Interviewer: What surface of the target does this nanobody cover?

Designer: A patch on an IPT/TIG domain of mouse Plexin-A4. It is mostly loops, bearing aromatic and aliphatic side chains, with an arginine on a strand.

Interviewer: The target sequence is PRITEIIPVTGPREGGTKVTIRGENLGLEFRDIASHVKVAGVECSPLVDGYIPAEQIVCEMGEAKPSQHAGFVEICVAVCRPEFMARSSQLYYFM

The starting nanobody is QVQLQESGGGLVQAGSSLRLACAATGSSVSRLPMGWYRQAPGKQRGMVAIITTDGTTIYADSVKGRFTISRDNAKNTVYLQMNSLKPEDTATYYCHALEIEEGYDGEELYHYWGQGTQVTVSS

Here is the predicted structure of the unmutated complex.
């Protein structure tokens, strides 16, 4: 799997931002990606109606801890093994 | 490995301008993602402005149109031009840098902070 773009790249620490993750080989069905989507170390809850097989994940940000400032998007496709994981090249920043 | 030195804080009247500077030393990677955060007493440290490696800038809504972040790559220095200052901008301003290193199982992020510089805006 490969992440090519994340939109947006910033949001409030309180959460609620819907983050679009675009890429390649992002699973065949929603359950493949539903168990592990993290944005800057914070859980981002995947939304089934935003999922496009292989191509797109949409998730809703949880609340950031005071120590969390920025980081990569990380996903697992089916299992969390290195060959089935993807990490963004873009950073997400908490306001 | 990265040391950050802030300067330029002070006490000013509302409506005034200040320019903060943050010099980065010890970095082996030029154009680190850098930025400014601020913290007032009793508040969490919050993002003010970020400049990414490719020069993209991101601002908190409360400072858009008033503050400008910029970089002098030759000096490894990032600036925050703060115009039309308000009492609400009173805070300690911290410089922040991210170092991205290749590590075990991919890239690792290291967060670096300066000592902070006080900005006080009186009405």
């Amino acid at each position: 799997p490969r992440i090519t773009e994340i939109i947006p790249v910033t949001g409030p620490r309180e959460g609620g931002t819907k983050v679009t993750i675009r890429g390649e080989n992002l699973g065949l069905e929603f359950r493949d990606i539903a168990s592990h989507v993290k944005v800057a170390g914070v859980e981002c809850s995947p939304l089934v109606d935003g999922y496009i097989p292989a191509e797109q994940i949409v998730c809703e940000m949880g609340e950031a801890k005071p120590s969390q400032h920025a980081g990569f998007v990380e996903i697992c496709v089916a299992v969390c093994r290195p060959e089935f994981m993807a990490r963004s090249s873009q950073l997400y920043y908490f306001m | 490995q990265v040391q950050l030195q802030e300067s330029g804080g002070g006490l000013v009247q509302a409506g005034s301008s200040l320019r903060l500077a943050c010099a980065a030393t010890g970095s082996s990677v030029s154009r680190l993602p850098m930025g400014w955060y601020r913290q007032a007493p009793g508040k969490q440290r919050g993002m003010v402005a970020i400049i990414t490696t490719d020069g993209t800038t991101i601002y908190a809504d409360s400072v858009k149109g008033r503050f400008t972040i910029s970089r002098d790559n030759a000096k490894n220095t990032v600036y925050l031009q703060m115009n039309s200052l308000k009492p609400e901008d009173t805070a300690t301003y911290y410089c922040h840098a991210l170092e991205i290193e290749e590590g075990y199982d991919g890239e690792e992020l290291y967060h670096y902070w300066g000592q902070g510089t006080q900005v006080t805006v009186s009405s």

How should we read what follows?

Designer: Every structure and every effect on binding is computed, not measured. Numbering runs sequentially along each chain. Swaps are always in the nanobody, and each mutant is compared with the working design, the best so far.

Interviewer: Take I100→V with G106→I, both in CDR3. I100 rests against target F72, while G106 has no lasting contact. What is the predicted effect on binding?

Designer: Negligible. Valine still reaches F72 and I106 finds no steady partner, so the contacts hardly change. We keep the starting design.

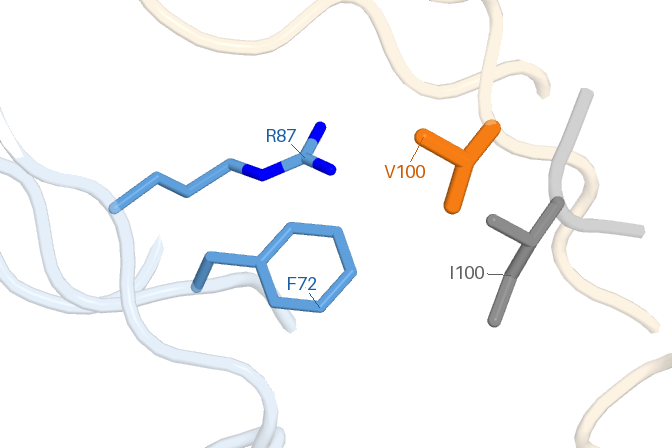
I100→V beside target F72 and R87, with the old side chain gray, the new one orange and target residues blue. These views use one predicted model apiece and draw its polar contacts as dashes; the text counts only contacts that most of the models share.

Interviewer: Suppose we combine P33→V in CDR1 with E107→G in CDR3. P33 lies against target L91. E107 packs against target R87, with a salt bridge and a backbone hydrogen bond. Is that a predicted upgrade?

Designer: Yes, and it becomes the working design. V33 meets target Y93, while G107 keeps only the backbone bond to R87. The salt bridge appears dispensable, and valine may suit the aromatic ring, but neither swap can be credited alone.

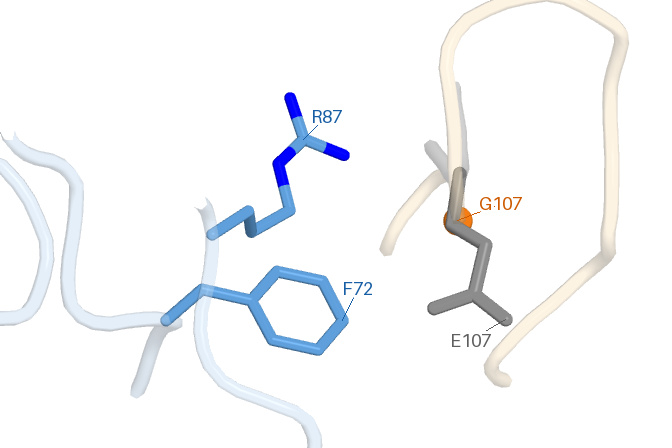
E107→G near target F72 and R87.

Interviewer: R31, in CDR1, has no stable hold on the target. Would R31→I be expected to bind less well?

Designer: No, about as well. Isoleucine makes no steady contact either, and we keep arginine.

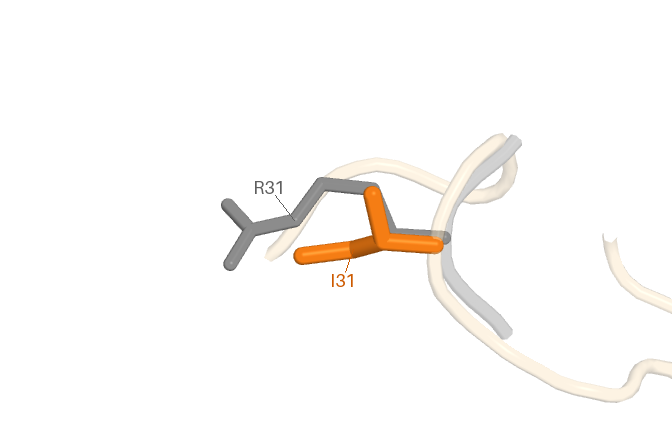
R31→I, with no target residue near enough to show.

Interviewer: H111, in CDR3, grazes target A70. What is the forecast for H111→N?

Designer: Neutral. Asparagine brushes target H69 instead, trading one marginal contact for another. The working design stands.

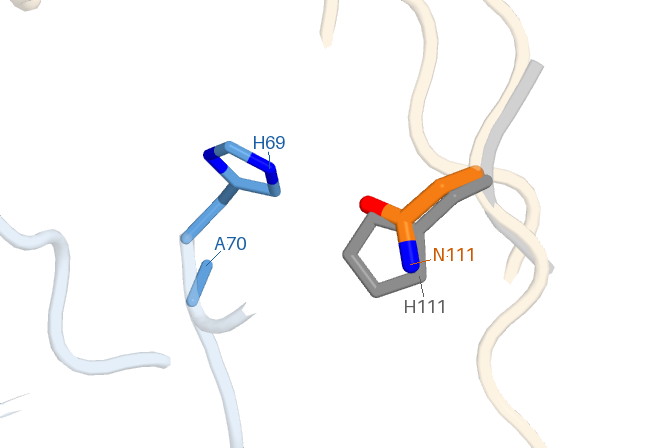
H111→N beside target H69 and A70.

Interviewer: CDR3's L98 lightly touches target A70 and L91. Would L98→Q be a predicted upgrade?

Designer: No, a steep downgrade, with no reliable binding pose. A polar amide is probably a poor neighbor for those nonpolar side chains. Leucine stays.

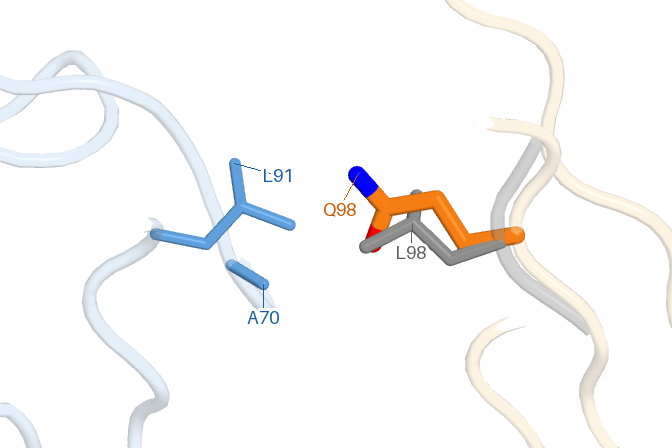
L98→Q overlaid on the earlier pose, with target A70 and L91.

Interviewer: Consider I50→Y in CDR2 with L109→N in CDR3. I50 presses on target Y93, and L109 on target G71, F72 and L91. Is weaker binding expected?

Designer: Yes, far weaker, and the nanobody cannot be placed with confidence. Tyrosine may crowd Y93, or asparagine may spoil a hydrophobic contact. We keep neither.

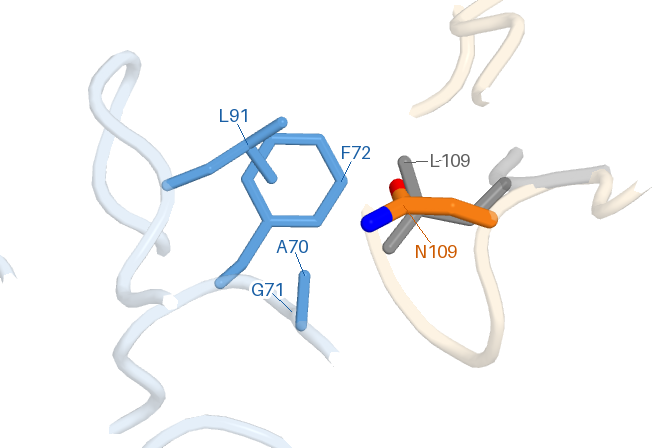
L109→N overlaid on the earlier pose, with target A70, G71, F72 and L91.

Interviewer: What about I50→H with G106→Y? I50 sits against target Y93, and G106 skims target R87. How would you sum up the prediction?

Designer: A sharp decline, again without a dependable pose, so both are dropped. Either ring at 50 might fit worse than isoleucine, but each comes with a second swap that could be responsible.

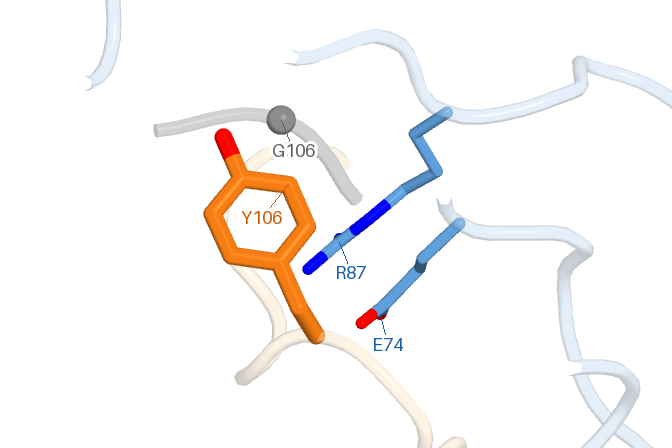
G106→Y overlaid on the earlier pose, with target E74 and R87.

Interviewer: Suppose we pair T52→E in CDR2 with G106→D. T52 just reaches target Y93, and G106 just reaches target R87. An upgrade in the prediction?

Designer: Yes, and both go forward. E52 hydrogen-bonds to Y93, D106 remains in faint contact with R87, and framework Q44 gains a contact with target R13. Glutamate's reach may help, as may a negative charge near arginine, though their shares are unclear.

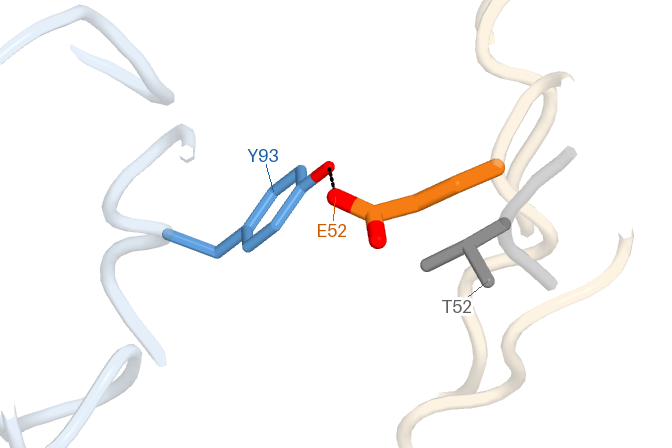
T52→E beside target Y93.

Interviewer: Now E52→T with G107→T. E52 has that bond to Y93, and G107 at this point only grazes target R87. Would the modelled binding be weaker?

Designer: Yes, weaker, so the working design holds. T107 packs against target F72 and makes backbone and side-chain hydrogen bonds with R87. But T52 scarcely reaches Y93, and the nanobody's Q44 leaves R13. The gains at 107 may not repay the lost bond, or threonine may strain the loop.

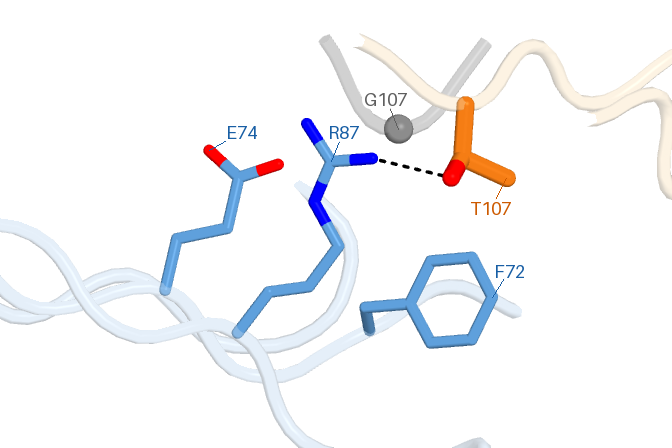
G107→T among target F72, E74 and R87.

Interviewer: Take V33→S with Y104→R in CDR3. V33 leans on target Y93, while Y104 has no regular partner. What is the forecast, briefly?

Designer: A large decline, with no trustworthy pose, and we discard both. Serine offers less nonpolar surface to Y93, although losing Y104 could also disturb CDR3.

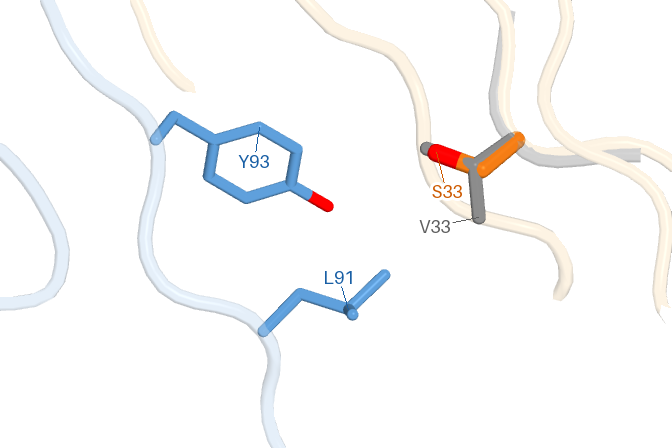
V33→S overlaid on the earlier pose, with target L91 and Y93.

Interviewer: Suppose E52→L alone replaces the glutamate bonded to target Y93. Is an upgrade expected?

Designer: No, a severe downgrade, and no pose is convincing. Leucine's side chain cannot hydrogen-bond. Since earlier designs hold a pose with threonine, its greasy bulk may also be unwelcome here. E52 stays.

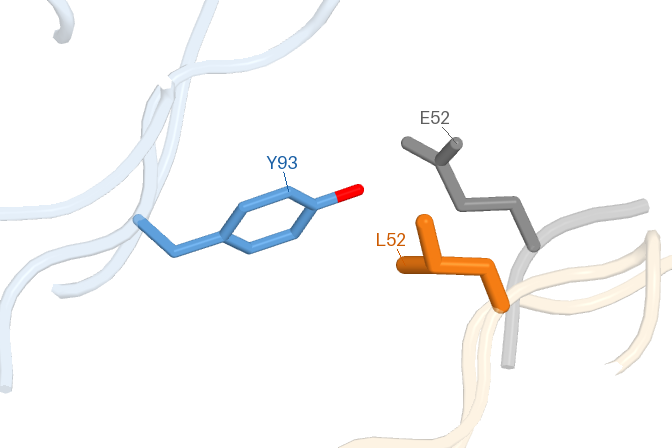
E52→L beside target Y93.

Interviewer: Would L98→F with D106→R be predicted to bind less well? L98 brushes target A70 and L91, and D106 brushes target R87.

Designer: Yes, much less well, so neither is kept. F98 packs against target A70, L91 and Y93, R106 skims target E74 and R87, and the nanobody's Q44 loses R13. The ring may be too bulky despite its added contacts, or the two arginines may repel.

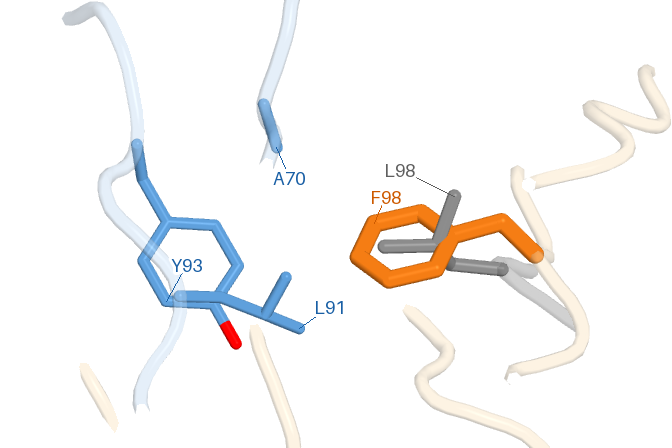
L98→F among target A70, L91 and Y93.

Interviewer: Return to H111→N, now with E52 and D106 present. H111 still grazes target A70. A verdict on the predicted effect?

Designer: Improvement, and N111 joins the working design. It has no steady target contact, and Q44's contact with target R13 disappears, so the contacts don't explain the gain. A swap's effect can apparently depend on its background.

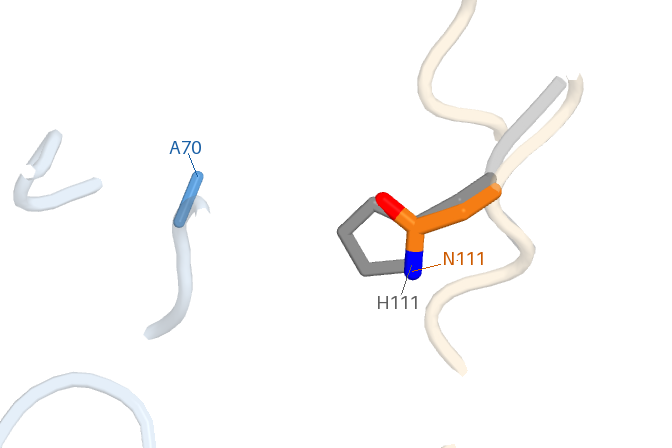
H111→N near target A70.

Interviewer: L109 nestles against target G71, F72 and L91. Would L109→G be an upgrade, as modelled?

Designer: No, a major downgrade, so leucine remains. Glycine holds no steady contact, the pose shifts, and the nanobody's E108 meets target Q68. The leucine side chain probably anchors CDR3.

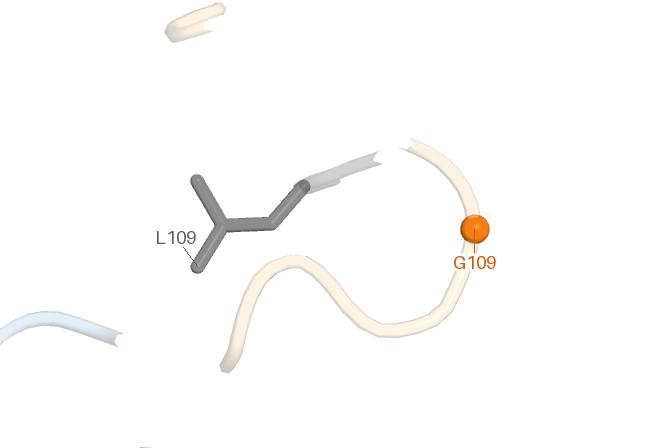
L109→G with the earlier binder overlaid and no target residue near enough to show.

Interviewer: Would L109→E, replacing those same leucine contacts, be expected to bind less well?

Designer: Yes, less well, though the loss is smaller than with glycine. E109 only skims target A70, G71 and F72, while the nanobody's V33 gains target L91. Glutamate may fill some of the space, but its charge likely suits this nonpolar patch poorly. We keep leucine.

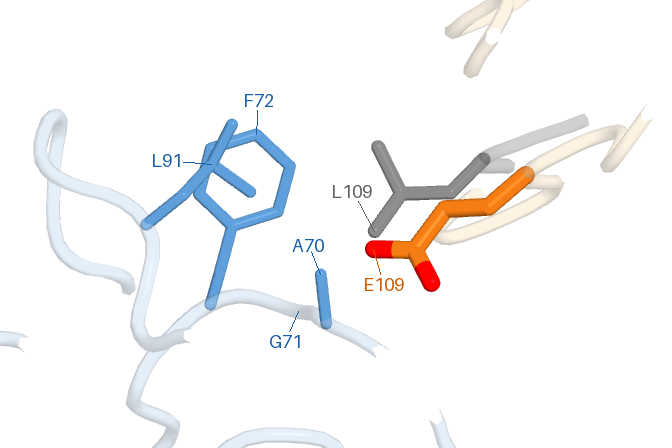
L109→E among target A70, G71, F72 and L91.

Interviewer: Try R31→I on the current working design, where R31 still lacks a steady partner. The prediction?

Designer: Improvement, and we adopt it. I31 makes no lasting contact itself, but V33 gains target L91 and framework M47 gains target Y93, while E52 packs less against Y93. The benefit seems indirect, perhaps from CDR1 settling differently.

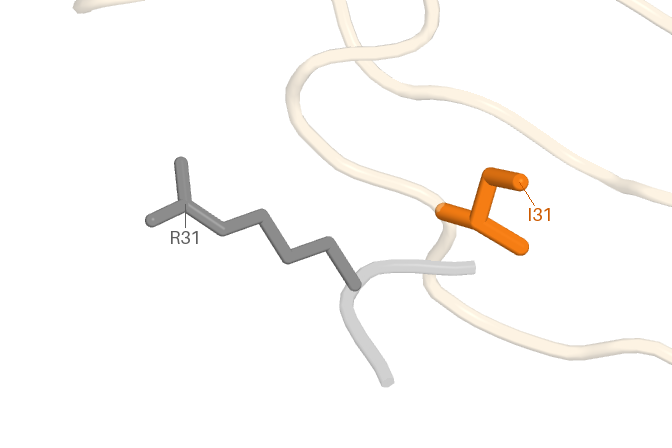
R31→I with the earlier binder overlaid and no target residue near enough to show.

Interviewer: L109 now rests on target F72. Suppose we make L109→F. Is that a predicted upgrade?

Designer: No, a large downgrade, and it is dropped. F109 contacts target G71, F72 and L91, and E52 packs against Y93 again, but M47 loses Y93. Alongside glycine and glutamate, this suggests that the site needs leucine's shape as well as its nonpolar character.

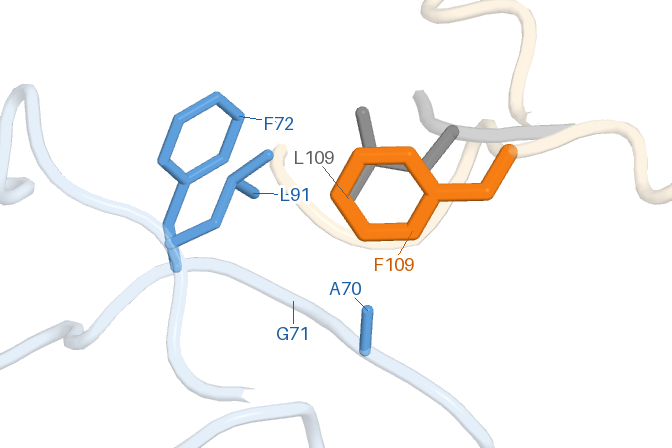
L109→F among target A70, G71, F72 and L91.

Interviewer: And L98→F with D106→E? L98 now packs against target L91, and D106 lightly touches target R87. Is weaker binding expected?

Designer: Yes, far weaker, and neither stays. F98 meets target A70 and L91, while E106 grazes target E74. Position 106 keeps its charge this time, which casts more suspicion on phenylalanine, but two glutamates close together could also hurt.

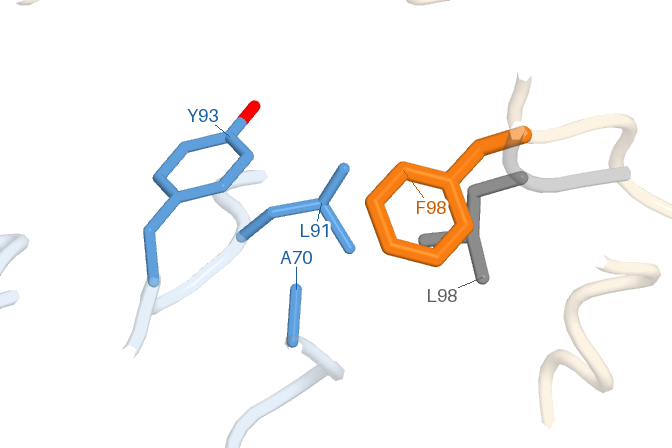
L98→F beside target A70, L91 and Y93.

Interviewer: Which design comes out best overall?

Designer: The one carrying R31→I, P33→V, T52→E, G106→D, E107→G and H111→N. It is predicted to bind far better than the start, with a confidently modelled interface. Its sequence is QVQLQESGGGLVQAGSSLRLACAATGSSVSILVMGWYRQAPGKQRGMVAIIETDGTTIYADSVKGRFTISRDNAKNTVYLQMNSLKPEDTATYYCHALEIEEGYDDGELYNYWGQGTQVTVSS

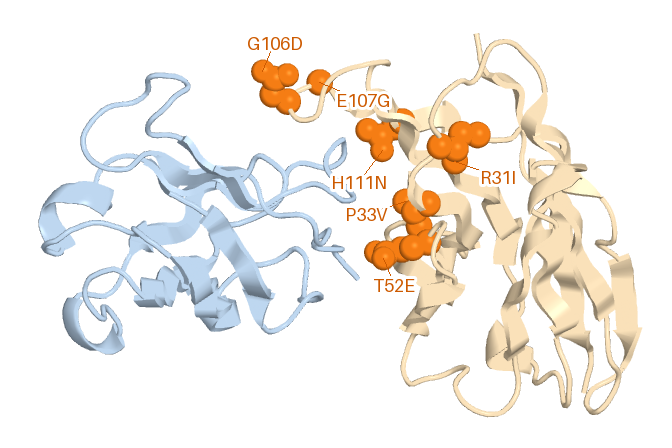
The final complex, with the target pale blue, the nanobody pale orange and side chains that differ from the start as orange spheres.

Interviewer: So what does this target want from a binder?

Designer: The predictions favor mostly aliphatic side chains around target F72, L91 and Y93. The nanobody's L32, I100 and L109 cover F72, V33 and L98 meet L91, and V33, M47, I50 and I58 surround Y93. Further out, M47 reaches target M95, I58 target T10, and W113 target H69.

The favored polar contacts are hydrogen bonds from E52 to target Y93 and from G107's backbone to target R87, with no salt bridge required. I31 and N111 help in the later designs without steady contacts of their own.

The predictions argue against glutamine at 98, leucine at 52, and glycine, glutamate or phenylalanine at 109. Rings at 50 or 98 and serine at 33 are also suspect, though they appear only in paired swaps. Here a side chain's fit seems to matter more than how much of the target it touches.